Engineer: The target is a PAS domain S-box protein from Candidatus Saccharibacteria bacterium, possibly just one domain of it.

Target sequence: MSEEFAYPNSFDDVVKLQQVPAVAIDHNSFFTFVNEMFTKTYGWTSDELLSQAVTRIMPEHMRNVHMVGFSRFLVTEQPRIIGKPVRVSIVCKNNEIMNVELFIISDKKDGQWRFAAIINPLMD

Starting minibinder sequence: GFFAENSKKSLEEQGAIDKKMVKEFLALKKKAEKKMKAAGSSEQAILVELTFLLLQVYKKHGADESDFRGMLEAFPDVLSKEEQEDILRRLRES

This is the structural model for those sequences.
Amino acid sequence: MSEEFAYPNSFDDVVKLQQVPAVAIDHNSFFTFVNEMFTKTYGWTSDELLSQAVTRIMPEHMRNVHMVGFSRFLVTEQPRIIGKPVRVSIVCKNNEIMNVELFIISDKKDGQWRFAAIINPLMD
Amino acid sequence: GFFAENSKKSLEEQGAIDKKMVKEFLALKKKAEKKMKAAGSSEQAILVELTFLLLQVYKKHGADESDFRGMLEAFPDVLSKEEQEDILRRLRES
Repeated sequence: MSEEFAYPNSFDDVVKLQQVPAVAIDHNSFFTFVNEMFTKTYGWTSDELLSQAVTRIMPEHMRNVHMVGFSRFLVTEQPRIIGKPVRVSIVCKNNEIMNVELFIISDKKDGQWRFAAIINPLMD
Repeated sequence: GFFAENSKKSLEEQGAIDKKMVKEFLALKKKAEKKMKAAGSSEQAILVELTFLLLQVYKKHGADESDFRGMLEAFPDVLSKEEQEDILRRLRES
């Protein structure tokens, strides 16, 4: 991530991005949006991920951790990682595990939480 | 426990279980928040109750006390140790 990159402020701003890998998930943690740059970078097509659980792109050992963290958010509505970049790992379509910078924005639409994320590879 | 058995399931099965549990919890949350806010309960009391209800959903789906303790490790800045042990006692009694 270049030092000139300005993180977006809203769900809608994330899903409009074309030059960085971006996705969105609903209140069940299922994909609702996958942009072309995400596909180019990690190999997963939109058709493969839409209506699938976000855990599909996670290493196996992180899936339960995510489930617990997501459950905590549903109880507290208090984000721990939302709105700041964090380092995590994802699984690419070719089974390669990549370290990435994750930046999540959340909001409510029609009373339900939704989440949009920028997921940039860490090339260092 | 729940997490060990869940890890053995296909990703499709895991997603379906997650979706079902989220639906069950959100229904309980809505009812409890409405009742407790009407009764004048503090925000912290509501948070403790919602945590108990979440773990009850997990219990219904096969979670045991080892699973509950692991989950509560995600709550150290939200719930006191005393609140966590009270929740665990209530889960044993339910």

Analyst: All structures and binding changes here are computed, not measured in a lab.

Engineer: How does the binder fare with K19Y, K29A and L50F?

Analyst: Predicted affinity is far lower, with no reliable placement on the target. In the starting design, our reference, Lys19 rests on target Asn28 and Phe30, while Leu50 grazes target Val75. Lys29 hydrogen-bonds to the target's Leu74 backbone and pairs with its Glu77. Alanine can do neither, though the new aromatic rings may also contribute.

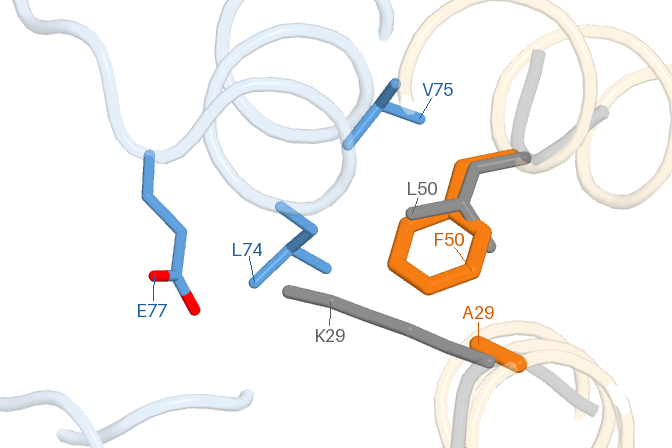
L50F and K29A overlaid on the reference pose near target Leu74, Val75 and Glu77, with old side chains gray, new ones orange and target residues blue. Each close-up shows one of several predicted models, with close polar atoms joined by dashes; a bond that most other predictions lack is treated as absent in the text.

Engineer: What about F2Q with G15M?

Analyst: The pair is predicted to destabilize the complex severely, leaving its pose uncertain. Glutamine replaces a ring in helix 1 that lies against target Met67. Gly15, in helix 2, skims target Phe30 and Ala53, where methionine may lack room.

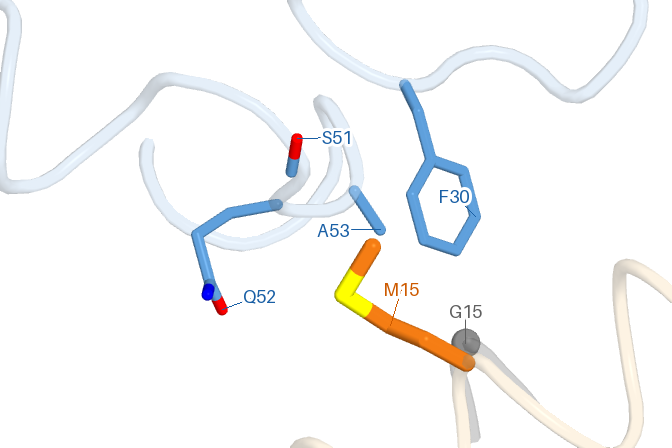
G15M overlaid on the reference pose near target Phe30 and Ala53.

Engineer: And L50E, Y58F and P76A?

Analyst: The modelled interface improves, making this the reference. Phe58, in helix 3, keeps tyrosine's contact with target Met67 without the hydrogen bond to Ser71, so that bond appears dispensable. Glu50 still grazes target Val75, and Ala76 loses proline's faint touch on target Arg80. Binder Asp18 eases off Met67, while Lys29 loses its salt bridge and moves its hydrogen bond to the Val75 backbone. These contacts don't explain the gain.

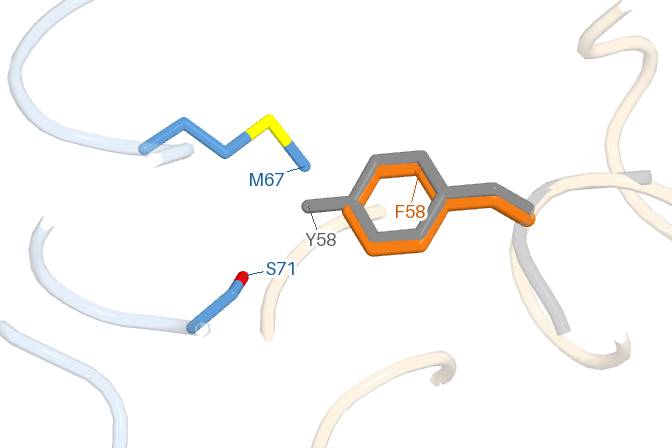
Y58F beside target Met67 and Ser71.

Engineer: What do F3W, S7R and A74F do?

Analyst: They lower predicted affinity sharply, and no dependable pose emerges. In the reference, Phe3 covers target Asn64 and Val68, Ser7 hydrogen-bonds to Asn64, and the backbone of Ala74 bonds to target Arg72 and Arg80. Every replacement is larger, so crowding is plausible.

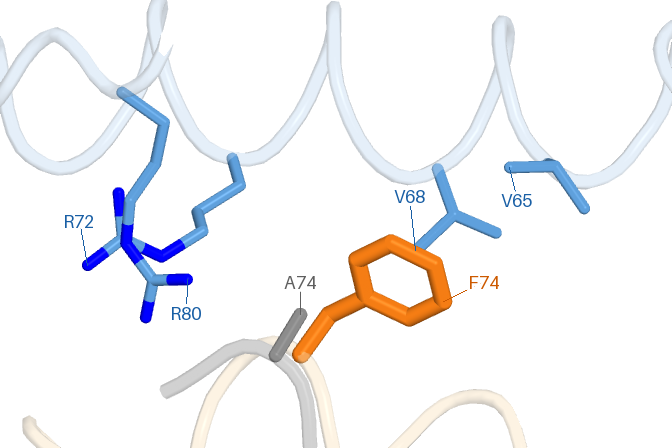
A74F with target Val68, Arg72 and Arg80.

Engineer: How about F25W, F58P and E73D?

Analyst: The modelled interface deteriorates greatly, and the binder shifts. Position 25 leaves target Leu74 and Val75 for Asn64 and Met67. Pro58 loses Met67 and probably distorts helix 3, while Asp73, like the glutamate, only brushes target Arg80. A new salt bridge from binder Asp18 to target Arg63 doesn't compensate.

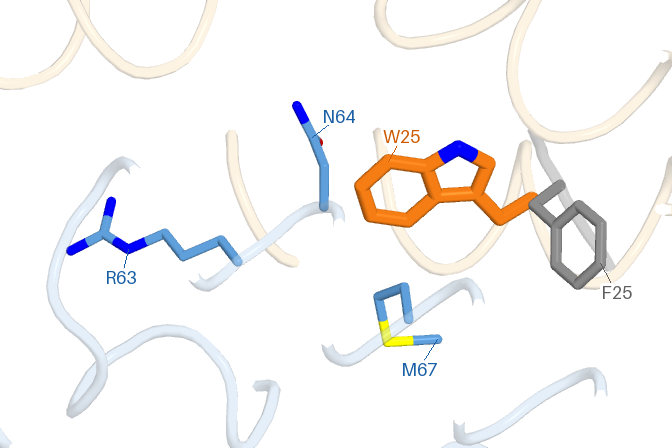
F25W near target Arg63, Asn64 and Met67, with the old binder overlaid on the new pose.

Engineer: What happens with S7H, E50M and F58T?

Analyst: Predicted affinity falls steeply, without a trustworthy pose. Histidine may not reproduce Ser7's bond to target Asn64, and threonine offers target Met67 much less surface than Phe58. Glu50 has little contact to lose, merely skimming target Val75.

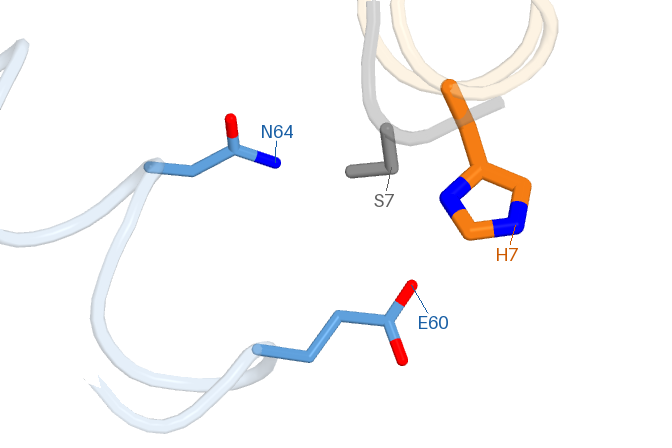
S7H overlaid on the reference pose near target Glu60 and Asn64.

Engineer: And M21T, L47Y and T51R?

Analyst: This variant is predicted to destabilize the complex greatly, and its placement is unresolved. Met21 reaches target Met67, which threonine may be too short to do. In helix 3, Leu47 meets target Thr76 and Thr51 borders Val75, a largely nonpolar spot that may suit a charged arginine poorly.

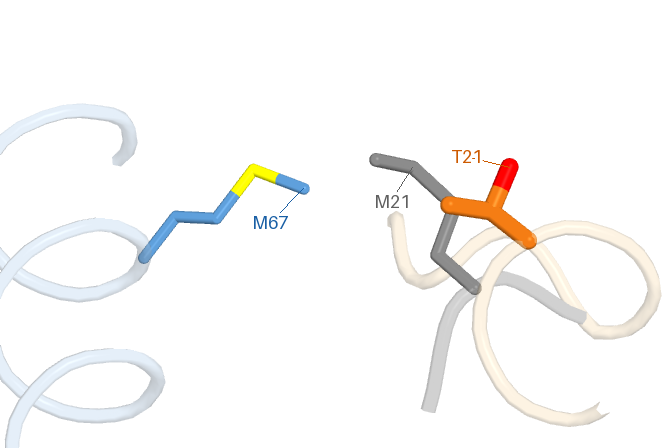
M21T overlaid on the reference pose beside target Met67.

Engineer: What comes of F2A with M71S?

Analyst: Much lower predicted affinity, with no convincing pose. Both swaps remove hydrophobic bulk: Phe2 lies on target Met67, and Met71 lightly touches target Val68. Methionine may also support the binder's own fold from helix 4.

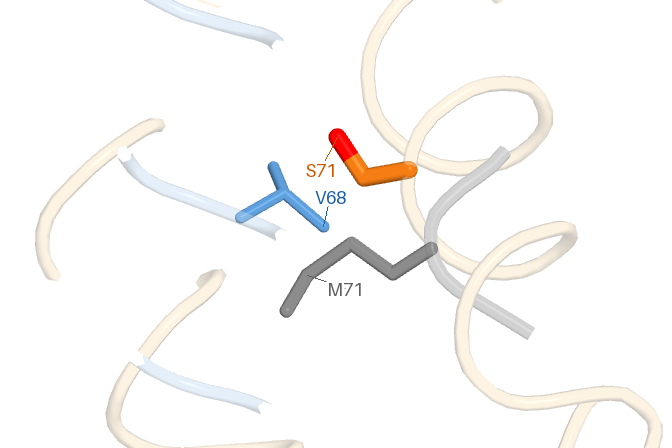
M71S beside target Val68.

Engineer: How do K19P, F58R and D77N fare?

Analyst: The modelled interface deteriorates badly, leaving no clear pose. Proline likely strains helix 2 where Lys19 meets target Asn28 and Phe30. Arginine puts a charge where Phe58 touches target Met67, and asparagine removes the charge that pairs the binder's loop residue Asp77 with target Arg72 and Arg80.

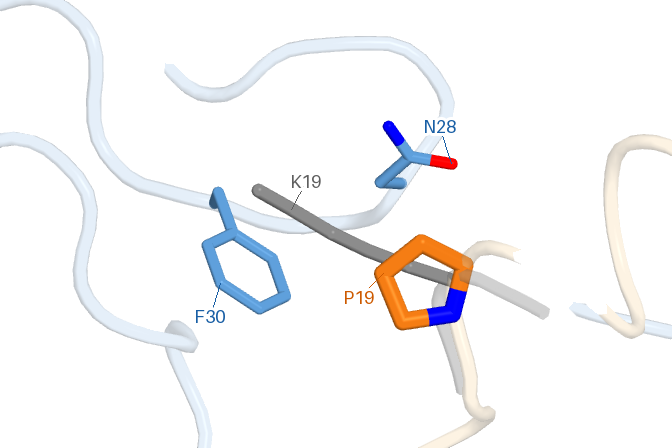
K19P overlaid on the reference pose near target Asn28 and Phe30.

Engineer: What about F3N, F25Q and T51I?

Analyst: Predicted affinity is far lower, and the binder repositions. Asn3 loses phenylalanine's hold on target Asn64 and Val68. Gln25 trades packing on target Leu74 and Val75 for a hydrogen bond to Ser71, while Ile51 still only skims Val75. The new polar contact seems a poor substitute for buried rings.

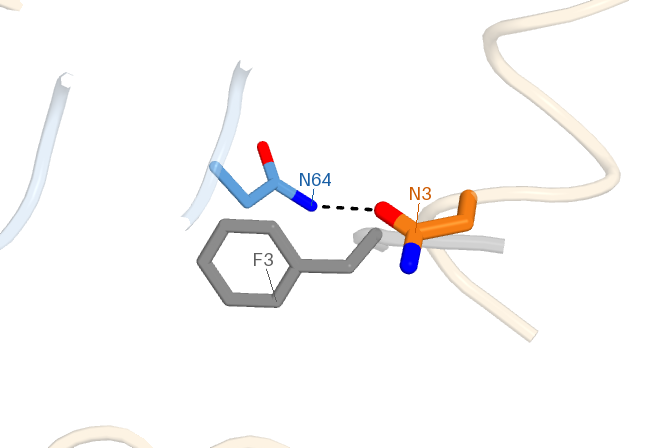
F3N near target Asn64, with the old binder overlaid on the new pose.

Engineer: And K29Y with F75Q?

Analyst: Together they are predicted to destabilize the complex heavily, and the pose becomes uncertain. Phe75, in helix 4, spreads across target Arg72, Val75 and Thr76, a surface glutamine would probably cover poorly. Tyrosine also removes the Lys29 amine that bonds to the target's Val75 backbone.

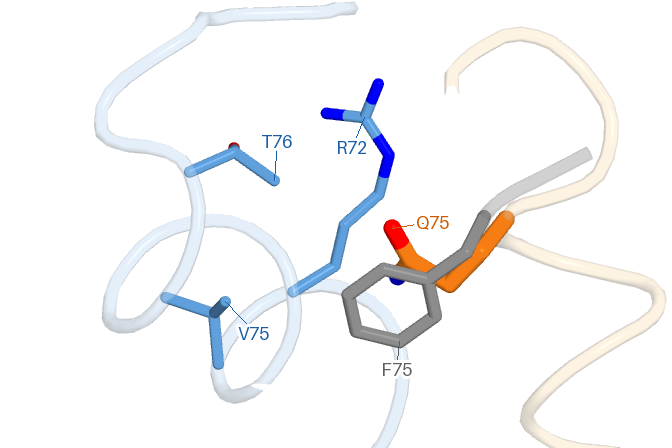
F75Q overlaid on the reference pose near target Arg72, Val75 and Thr76.

Engineer: What do F25Y, L26V and D77M give?

Analyst: A large drop in predicted affinity, with no settled pose. Methionine cannot keep Asp77's salt bridges to the target's arginines, and Tyr25 might bury a hydroxyl against target Leu74 and Val75. Leu26 only brushes target His27 and Gln112, though valine is less suited to a helix.

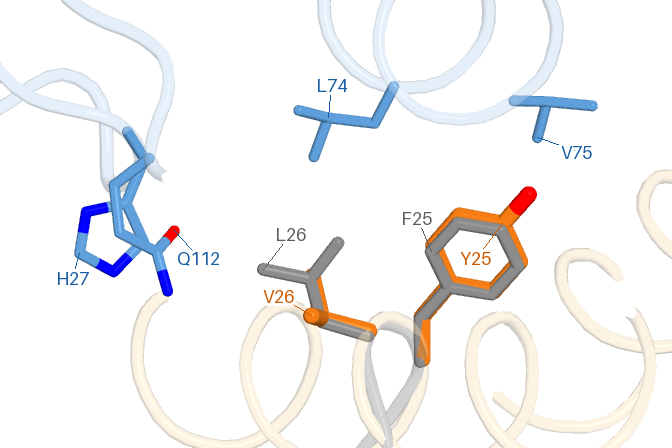
F25Y and L26V overlaid on the reference pose near target His27, Leu74, Val75 and Gln112.

Engineer: How about F25E with F75Y?

Analyst: The modelled interface deteriorates sharply, and the binder has no reliable placement. Both original phenylalanines touch target Val75. Bringing a charge and a hydroxyl toward that nonpolar side chain could cost them water contacts with little in return.

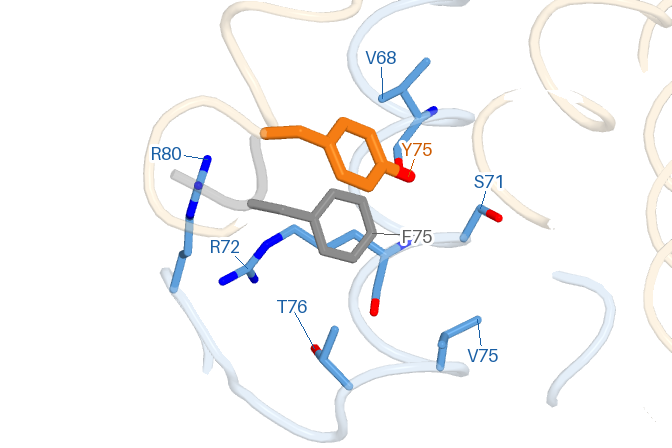
F75Y with target Arg72, Val75 and Thr76.

Engineer: What happens with F2Y and L47V?

Analyst: Predicted affinity is much lower. Tyr2 loses steady contact with target Met67, and the shorter Val47 leaves target Thr76, only grazing Val75. Binder Ser7 and Met21 also lose their contacts, although Asp18 regains Met67. Even conservative swaps seem able to loosen this fit.

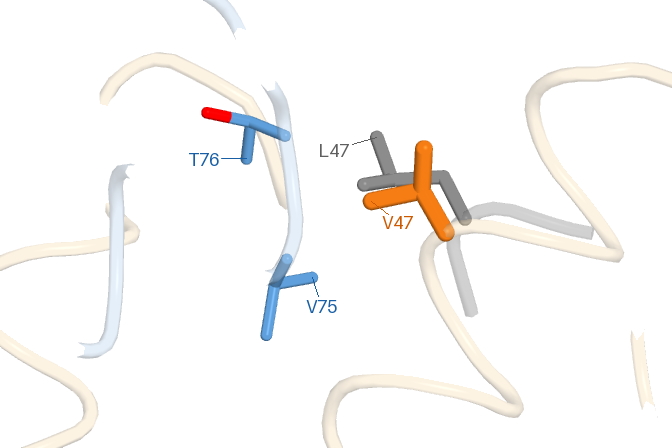
L47V near target Val75 and Thr76.

Engineer: And D18W with A45E?

Analyst: They are predicted to stabilize the complex, so this becomes the reference. Asp18, in helix 2, hardly reaches target Met67, whereas tryptophan lies against Met67, Phe70 and Ser71 and hydrogen-bonds to the target's Asn28 backbone. Binder Phe3 gains Met67 too, though Ser7 and Met21 lose their contacts. Position 45 has no steady contact either way, so filling that hydrophobic patch is the likelier explanation, although no variant separates the swaps.

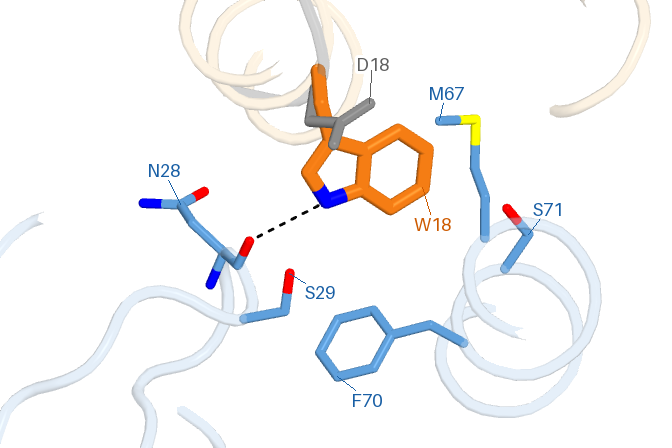
D18W among target Asn28, Met67, Phe70 and Ser71.

Engineer: How do L11Q, K29S and M71Q fare?

Analyst: The modelled interface deteriorates greatly. Leu11 rests against target Arg56 and Arg63, presumably along their nonpolar stems, and glutamine only brushes them. Ser29 loses lysine's bond to the target's Val75 backbone, probably for lack of reach. Gln71 still grazes target Val68, and binder Phe58 slips off Met67.

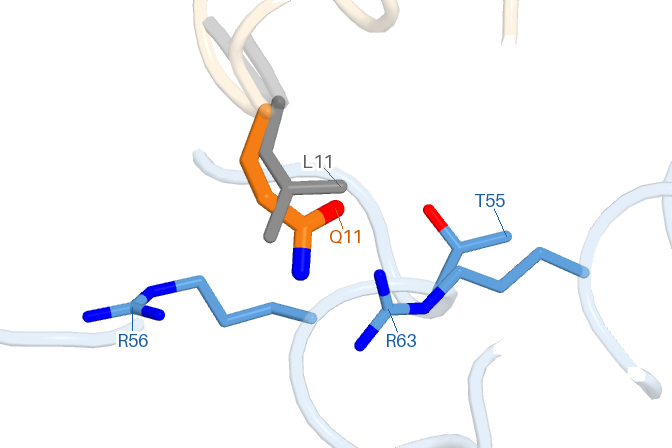
L11Q near target Thr55, Arg56 and Arg63.

Engineer: What about N6D, L54I and A74M?

Analyst: Predicted affinity is lower. Asp6 loses a faint touch on target Met67, while Ile54 keeps leucine's contacts with target Ser71 and Val75. Met74 retains the backbone bonds to the arginines and adds target Val68. However, binder Phe3 leaves Val68, and Phe2 and Phe58 leave Met67, so the new packing may come at the expense of the old.

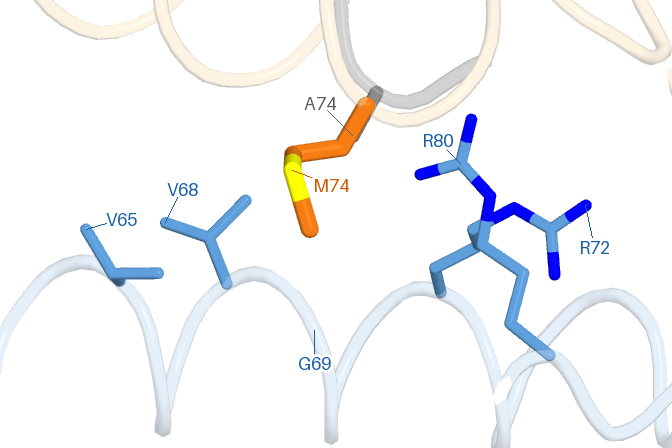
A74M with target Val68, Arg72 and Arg80.

Engineer: And F3Y with D77A?

Analyst: This variant is predicted to destabilize the complex. Tyr3 keeps phenylalanine's contacts with target Asn64, Met67 and Val68, but Ala77 forfeits the salt bridges to target Arg72 and Arg80. That seems the likelier cost, though binder Phe58 also loses Met67.

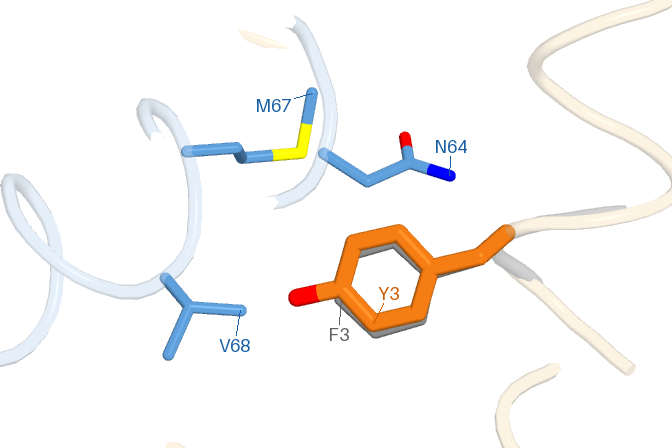
F3Y beside target Asn64, Met67 and Val68.

Engineer: What do W18Y and L47H do?

Analyst: Predicted affinity drops steeply, with no dependable pose. Tyrosine may be unable to cover target Met67 and Phe70 while also reaching the Asn28 backbone as Trp18 does. Histidine, meanwhile, puts a polar ring where Leu47 meets target Thr76.

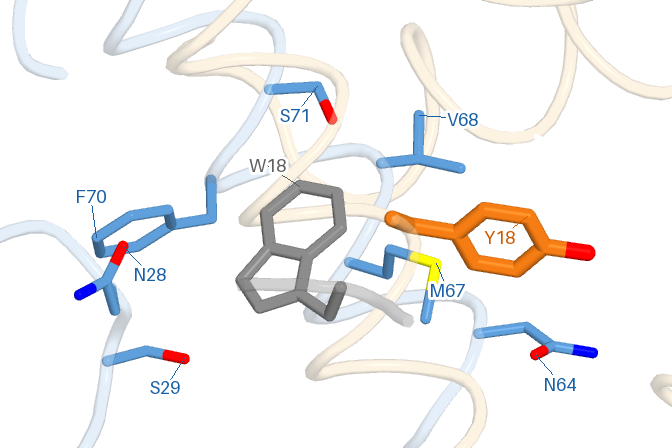
W18Y overlaid on the reference pose near target Asn28, Met67, Phe70 and Ser71.

Engineer: Which design comes out best overall?

Analyst: The one carrying L50E, Y58F and P76A plus D18W and A45E. Its modelled interface is confident, and its predicted affinity is far higher than at the start.

Final sequence: GFFAENSKKSLEEQGAIWKKMVKEFLALKKKAEKKMKAAGSSEQEILVEETFLLLQVFKKHGADESDFRGMLEAFADVLSKEEQEDILRRLRES

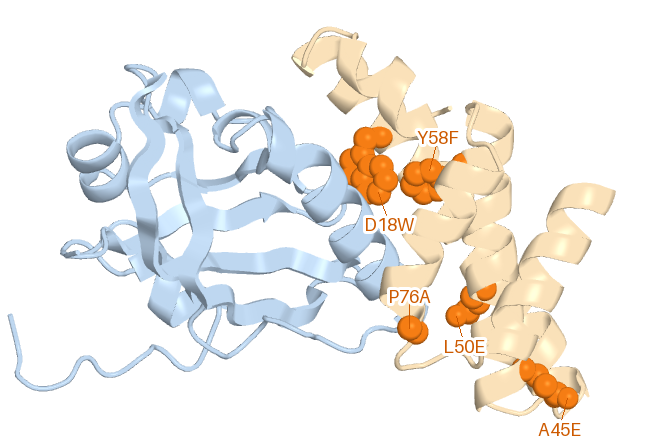
The final complex, with the target pale blue, the binder pale orange and side chains that differ from the start as orange spheres.

Engineer: So what does this target want from a binder?

Analyst: The predictions favor hydrophobic coverage of its helical surface from Asn64 to Thr76. Binder phenylalanines 2, 3 and 58 surround target Met67, and a large tryptophan at 18 adds Phe70 and a backbone hydrogen bond. Binder Val22, Phe25, Leu47, Leu54 and Phe75 cover the target's Leu74, Val75 and Thr76, while Leu11 lies along its Arg56 and Arg63.

At the edges, they favor lysine at binder position 19 against target Asn28 and Phe30, lysine at 29 to reach the Val75 backbone, and a small Ala74 with an acidic Asp77 facing target Arg72 and Arg80. They argue against shrinking the nonpolar contacts or making them polar, removing Asp77's charge, putting proline within the contacting helices and adding bulk where the fit is already close. Every variant combines swaps, so each position's preference remains an inference.